A tryptophan on a loop, next to a phenylalanine and just ahead of an isoleucine-rich run of strands, marked this site on galacturonan 1,4-alpha-galacturonidase from Hypocreomycetidae. The structures were computed, and every binding outcome was a prediction drawn from a modeled interface, not a measurement.

The target, possibly one domain of the enzyme: MMFSPQLLVGLLNLPSLALASPHASPQSIPDDQRYCHVPASCSHGGDDAPRILAAIKKCNNGGTVVLDKVYRIASPLDLTFLQHIDIVITGEIHFADEDVYYWAENSFKYKFQNQSVFWKLGGEDVNIYGDLGNDKSVIDGHGQAYWEEIRTNKSLFRPMLFAFDGMHGAVMSNLRMRNPPHWFNIIANSSDILISNIHLNATSLNRVVIANSDGWDTIRI

The starting 64-residue minibinder: MKVYRFKAENFTLRIKNLPEGVMLFINQSKNKVEFYASGDVDITISSDDDDDVTVIDVTVKEDE

Folding the sequences together gives this model.
Amino acid sequence: MMFSPQLLVGLLNLPSLALASPHASPQSIPDDQRYCHVPASCSHGGDDAPRILAAIKKCNNGGTVVLDKVYRIASPLDLTFLQHIDIVITGEIHFADEDVYYWAENSFKYKFQNQSVFWKLGGEDVNIYGDLGNDKSVIDGHGQAYWEEIRTNKSLFRPMLFAFDGMHGAVMSNLRMRNPPHWFNIIANSSDILISNIHLNATSLNRVVIANSDGWDTIRI
Amino acid sequence: MKVYRFKAENFTLRIKNLPEGVMLFINQSKNKVEFYASGDVDITISSDDDDDVTVIDVTVKEDE
Repeated sequence: MMFSPQLLVGLLNLPSLALASPHASPQSIPDDQRYCHVPASCSHGGDDAPRILAAIKKCNNGGTVVLDKVYRIASPLDLTFLQHIDIVITGEIHFADEDVYYWAENSFKYKFQNQSVFWKLGGEDVNIYGDLGNDKSVIDGHGQAYWEEIRTNKSLFRPMLFAFDGMHGAVMSNLRMRNPPHWFNIIANSSDILISNIHLNATSLNRVVIANSDGWDTIRI
Repeated sequence: MKVYRFKAENFTLRIKNLPEGVMLFINQSKNKVEFYASGDVDITISSDDDDDVTVIDVTVKEDE
């Protein structure tokens, strides 16, 4: 046998599967790639957060969660336990806006300048991506409801879309982020992060004084 | 807090390491992307001439 280790390594270095996260070892590895699809509420009053959480728990440690529908998130999601997981967002994530005071009270708080987020993401070896080839793949904060309410309540807490909190080794790509009530995102206590091909858009549907709350877009300290 | 602003339609953000207690915020105003840092970080901005992509590298300042 005239087979050299370097040649074998070269053939095994065809990295077409590297993006598939090769978690296999040399010993007999079960072929159990898991896919977790999440059904969505079709009604305005539904909350998809518990089903999303359950799917992520099921597919954590080697699986793939597929969020390909229109989801309504009406309660906080603490996803700081992620390990070796892909989260595919080819659909739409909408943070509920019927009661902005619910979110003002219940969003995740950060001590720095009273910041908060709807959603926390953390852990290790996480790949989050969508598909900008169609009109989907969006995370929408529904900021309009907040911009209208702060005209009468200037002290209203306004969440950002999400935080990376304790995230180590993550890629986020090919997503739209739309209309956060405040700023877009926080990254804290994180390392080896790559974020690419993200489309940010914050546009008021009503360009009257609320959307021109430049005092609310004040980011200087 | 330090503020970094640049005009980009596409960007790649790479973060090597954020120290505990340092937060990076991402915002957008019109067609400008903004990063705010609550503490000391090194931010390097460069562009790839071939594909017009702005690359933002965020690292912690190294001790001497």

The binder's second and third strands made backbone hydrogen bonds with the target between Phe184 and Ile195. Each variant was compared with the parent sequence, meaning the best design up to that point.

The first variant was L18V/V22T. Binder Leu18, in a loop, had packed against target Ile187 and hydrogen-bonded through its backbone to Ser190, while binder Val22 only grazed target residues 187 to 189. The predicted outcome for binding was an improvement, and both changes were kept. Val18 retained those contacts and added a backbone bond to target Asn189, which binder Gly21 released; Thr22 stayed peripheral. The loop may have settled more comfortably, though neither change was tested alone.

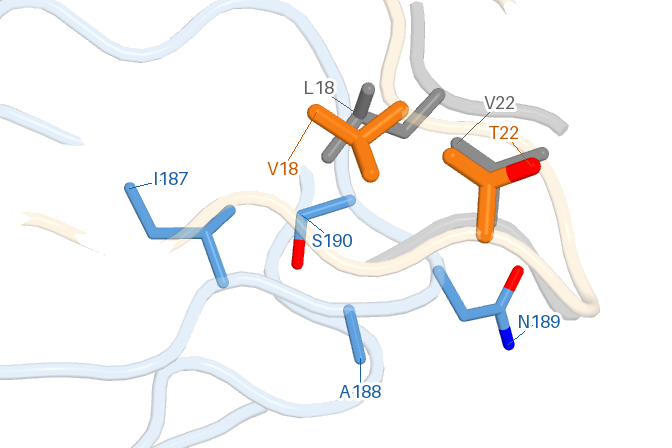
L18V/V22T near target Ile187, Asn189 and Ser190, with old side chains gray, new ones orange and target residues blue. In every panel, a dashed line is a polar contact in that particular model; the text counts only contacts that most of the models share.

In I15M/N17E, the second-strand residue Ile15 had rested on target Ile187 and Ile193, with backbone bonds to Asp192 and Ile193. Binder Asn17 had skimmed target Ser190 and Ser191. This variant was expected to show weaker binding than the parent sequence. Met15 also reached both serines and Glu17 remained marginal, but binder Ile26 lost contact with target Ile187, perhaps a sign of disturbed packing.

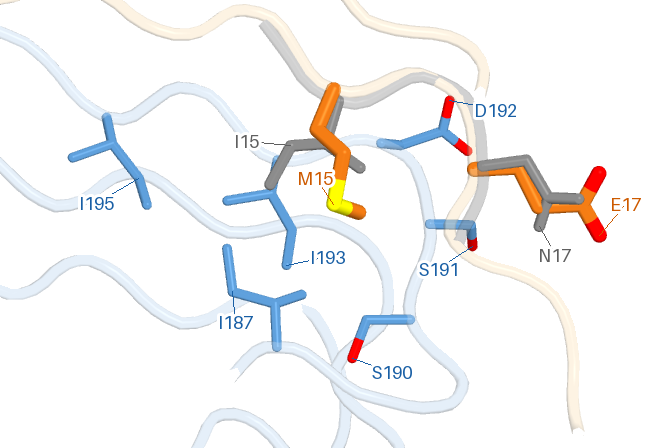
I15M/N17E near target Ile187, Ser190, Ser191 and Ile193.

I15M was then made alone, replacing the same isoleucine against target Ile187 and Ile193. Versus the parent sequence, the variant bound far more weakly in the model. Met15 kept the backbone bonds and added target Ile195, so a compact, branched side chain probably suited this patch better than a flexible one. The contacts did not explain why the loss had been milder with N17E present.

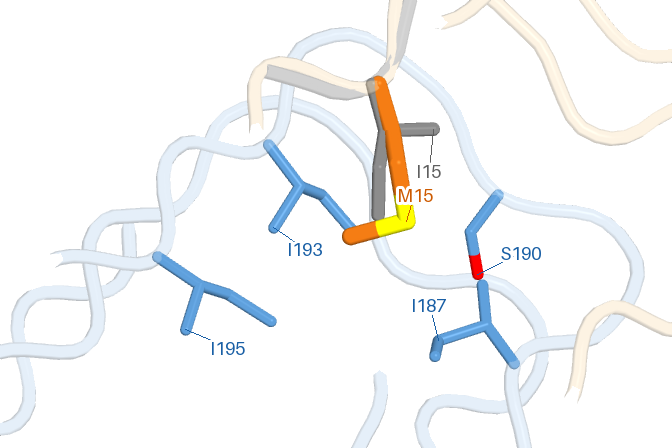
I15M among target Ile187, Ile193 and Ile195.

F11L changed a second-strand phenylalanine that had packed on target Ile195, Ile198 and Leu200 and made a backbone bond to Asn197. The computed result was an improvement, and Leu11 was carried forward. It merely brushed target Ser196 and Asn197, but the binder shifted: its Phe25 and Asn27 gained target Phe184, and its Thr12 gained Leu194, while some hydrogen bonds from its third strand were lost. Removing the ring may have allowed a better overall seating.

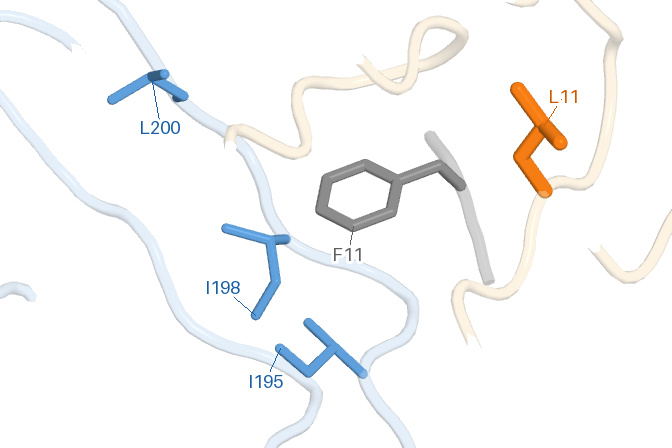
F11L beside target Ile195, Ile198 and Leu200.

Next came T12A/D57E. Binder Thr12 had lain against target Leu194 and Ser196, whereas Asp57, on the sixth strand, had no steady target contact. Binding was predicted to be stronger, so the pair joined the parent sequence. Ala12 touched target residues 194 to 196 only lightly, and Glu57 still made no lasting contact. A smaller residue at 12 might have eased the strand pairing, but the two effects were not separated.

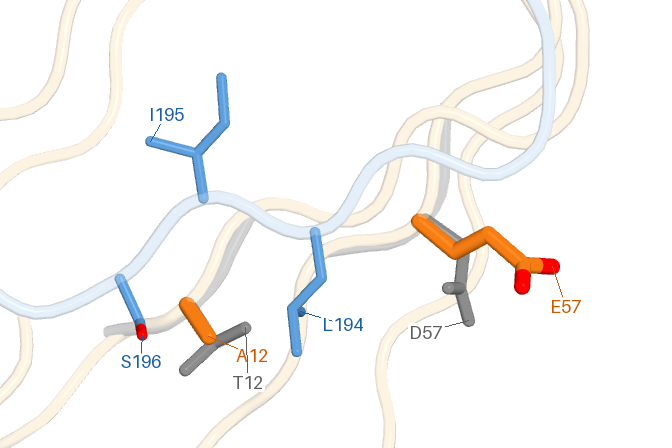
T12A/D57E, with target Leu194, Ile195 and Ser196.

N17D/Q28V altered binder Asn17, on the fringe of target Ser190 and Ser191, and third-strand Gln28, which had packed on target Ile195, Ser196 and Ile198. Against the parent sequence, modeled binding was much weaker. Asp17 stayed marginal, while Val28 met target Phe184, Leu200 and Ile219 in a shifted pose. Binder Phe25 and Asn27 lost target Phe184, and binder Ile26 lost Ile187, suggesting that the new hydrophobic contacts did not repay the displacement.

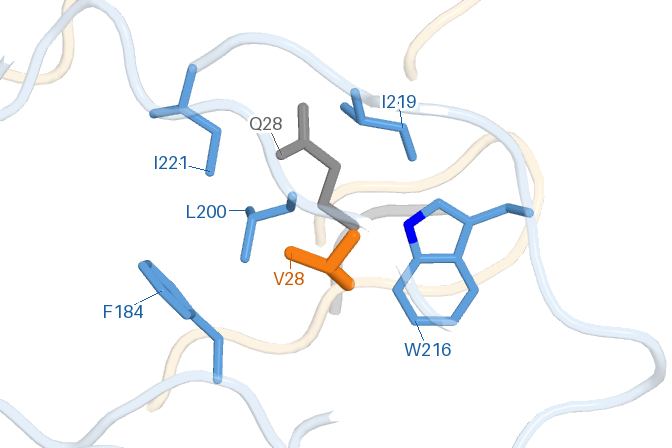
Q28V near target Phe184, Leu200 and Ile219, with the old binder laid onto the new pose.

A single change followed, N27R, where the binder's asparagine had nestled against target Trp183, Phe184 and Leu200. The predicted outcome was a steep decline. Arg27 kept only Trp183, and the binder moved again, with its Phe25 leaving target Phe184 and its Ile26 leaving Ile187. A long, charged side chain was probably hard to accommodate in this hydrophobic corner.

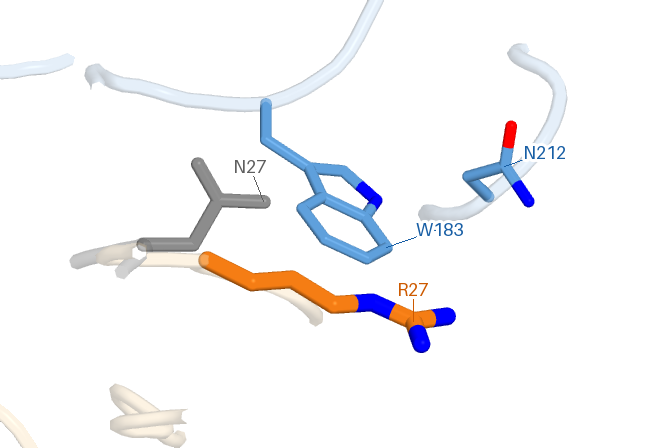
N27R near target Trp183 and Asn212, with the old binder laid onto the new pose.

A12L enlarged the binder alanine that sat lightly against target Leu194, Ile195 and Ser196. This variant was expected to bind less well than the parent sequence. Leu12 packed on Leu194 alone. Together with the earlier variant containing alanine, this suggested that bulk at position 12 was unhelpful, even beside a hydrophobic partner.

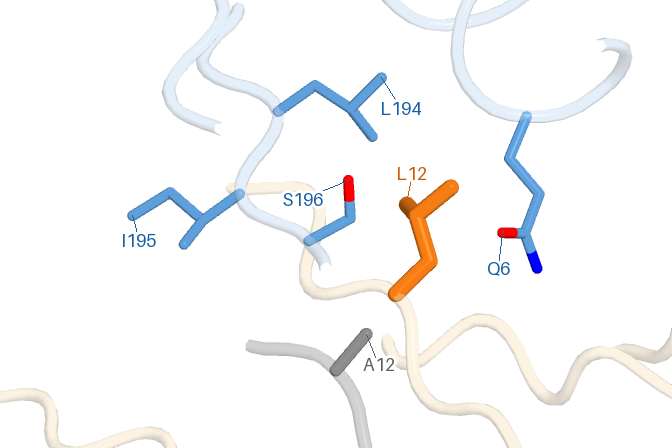
A12L near target Leu194, Ile195 and Ser196.

K16F/M23Q changed two binder loop residues. Lys16 had made a backbone bond to target Asp192, and Met23 had packed on target Tyr110, Phe112 and Ile186. Compared with the parent sequence, the variant bound far more weakly by prediction. Phe16 preserved the bond, but Gln23 retained only Tyr110. A polar amide plausibly suited that nonpolar cluster poorly, although losing the lysine could also have mattered.

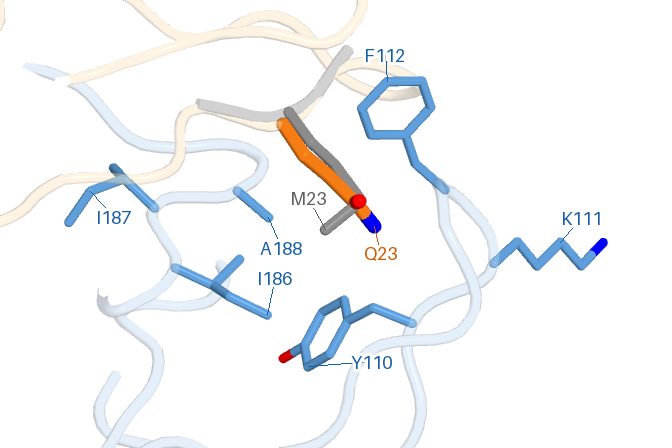
M23Q beside target Tyr110, Phe112 and Ile186.

M23F/S29A replaced that same methionine, along with binder Ser29, which had just reached target Ile198 and Leu200. The computed outcome was essentially no change, and the parent sequence was retained. Phe23 held target Tyr110 and Phe112 and traded Ile186 for Ala188, while Ala29 stayed at the margin. Position 23 thus appeared to tolerate another large hydrophobic residue.

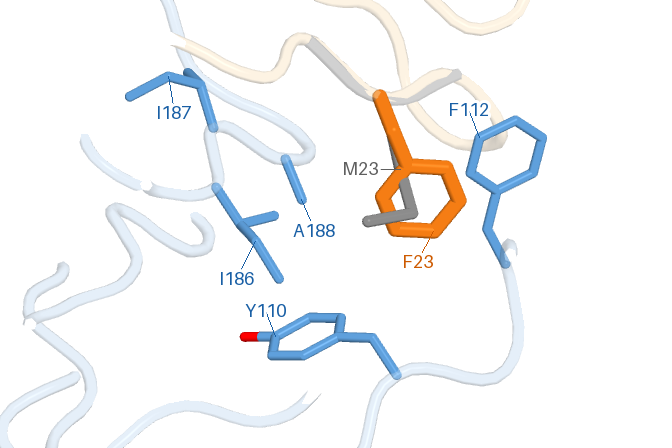
M23F near target Tyr110, Phe112 and Ala188, with the old binder laid onto the new pose.

In E20K/K30R, binder Glu20 had grazed target Asn189, and binder Lys30 had grazed target Ile198 and His199. Binding was predicted to be on par with the parent sequence, which stayed in place. Lys20 packed on Asn189, and Arg30 gained a backbone bond to Ile198 and packing on His199. These loop contacts may have been too exposed to add much.

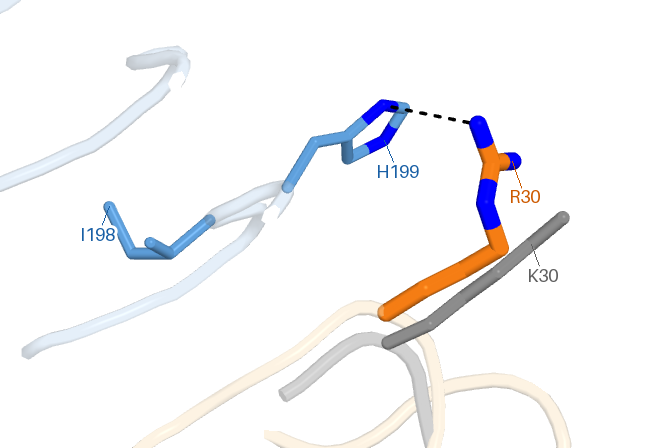
K30R beside target Ile198 and His199.

F25E changed a third-strand ring that had contacted target Phe112, Gln115, Met160, Phe184 and Ile186. Versus the parent sequence, modeled binding was weaker. Glu25 kept the two phenylalanines and hydrogen-bonded to target Gln113, but lost the other partners. The new bond probably could not repay the lost packing and the cost of placing a charge among nonpolar groups.

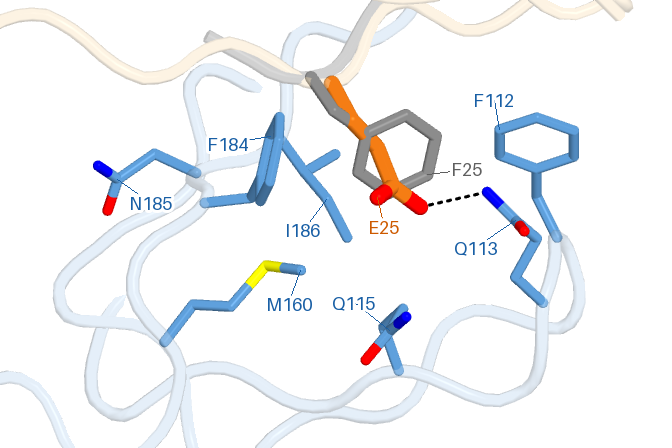
F25E among target Phe112, Gln113, Met160, Phe184 and Ile186.

L24V/F25Y altered that ring and its neighbor, binder Leu24, which had both packed on target Ile187 and bonded to its backbone. The predicted outcome was a large decline. Val24 kept the bond but lost the packing. Tyr25 hydrogen-bonded to the backbone of target Phe112 and gained Gln113, but lost Met160. Either the shorter residue at 24 or the added hydroxyl at 25 could have been responsible.

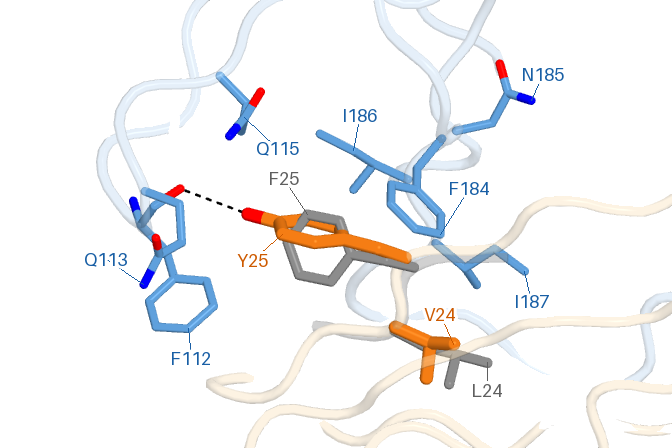
L24V/F25Y near target Phe112, Gln113, Phe184 and Ile187.

N17V/E20D returned to the binder loop, where Asn17 had skimmed target Ser190 and Ser191, and Glu20 had skimmed Asn189. The variant was expected to bind about as well as the parent sequence and was not adopted. Val17 packed on Ser191 and Asp20 on Asn189, while binder Met23 lost target Ile186. Small gains and losses may have canceled.

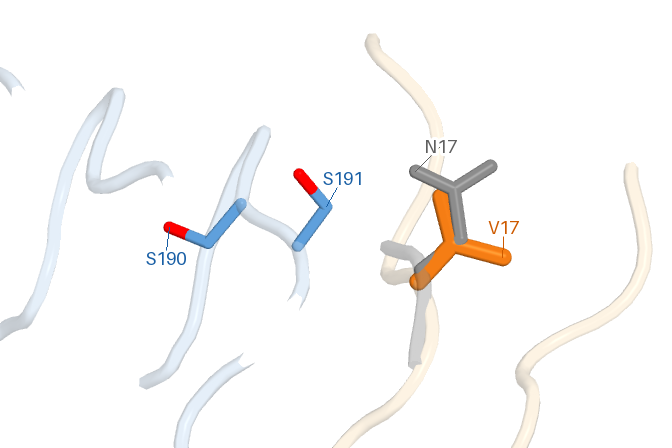
N17V beside target Ser190 and Ser191.

V18M/T22I replaced binder Val18, packed on target Ile187 and backbone-bonded to Asn189 and Ser190, and binder Thr22, lightly touching target Ala188 and Asn189. Against the parent sequence, computed binding was far weaker. Met18 kept the same partners, Ile22 remained peripheral, and binder Gln28 lost target Ile198. The larger side chains might have strained the loop, but the contacts explained little of so large a drop.

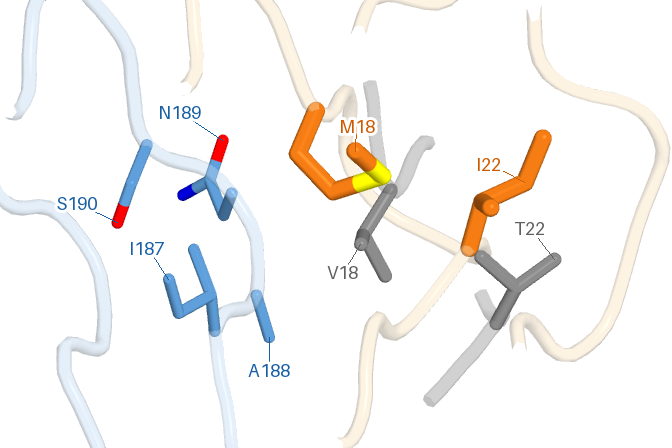
V18M/T22I beside target Ile187, Ala188, Asn189 and Ser190.

The best design overall carried F11L/T12A/L18V/V22T/D57E and was predicted to bind far better than the start, with a confidently modeled interface.

Its sequence was: MKVYRFKAENLALRIKNVPEGTMLFINQSKNKVEFYASGDVDITISSDDDDDVTVIEVTVKEDE

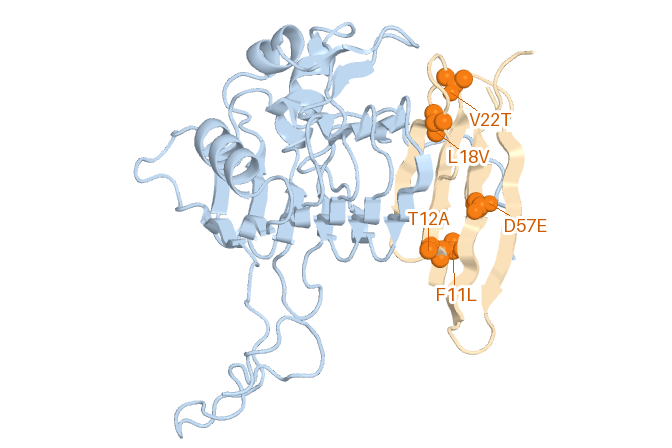
The final complex, with the target pale blue, the binder pale orange and side chains differing from the start as orange spheres.

The predictions favored backbone pairing with the target from Asn185 to Ile195, joined in the final model by binder Arg5 and Lys7 bonding to target Ile219. Over that framework they favored fitted hydrophobic side chains: binder Ile15, Val18 and Leu24 around target Ile187, methionine or phenylalanine at 23 against target Tyr110 and Phe112, and binder Phe25 among target Phe112, Met160, Phe184 and Ile186. The preferred seating went with leucine at binder position 11, a small residue at 12, and the neutral amides Asn27 and Gln28.

The predictions disfavored methionine at binder position 15, bulk at 12, arginine at 27 and glutamate at 25. Glutamine at 23, valine at 24 or 28, tyrosine at 25 and larger residues at 18 and 22 were suspect, though tested only in pairs. Extra contacts from binder loop positions 17, 20 and 30 brought no predicted gain.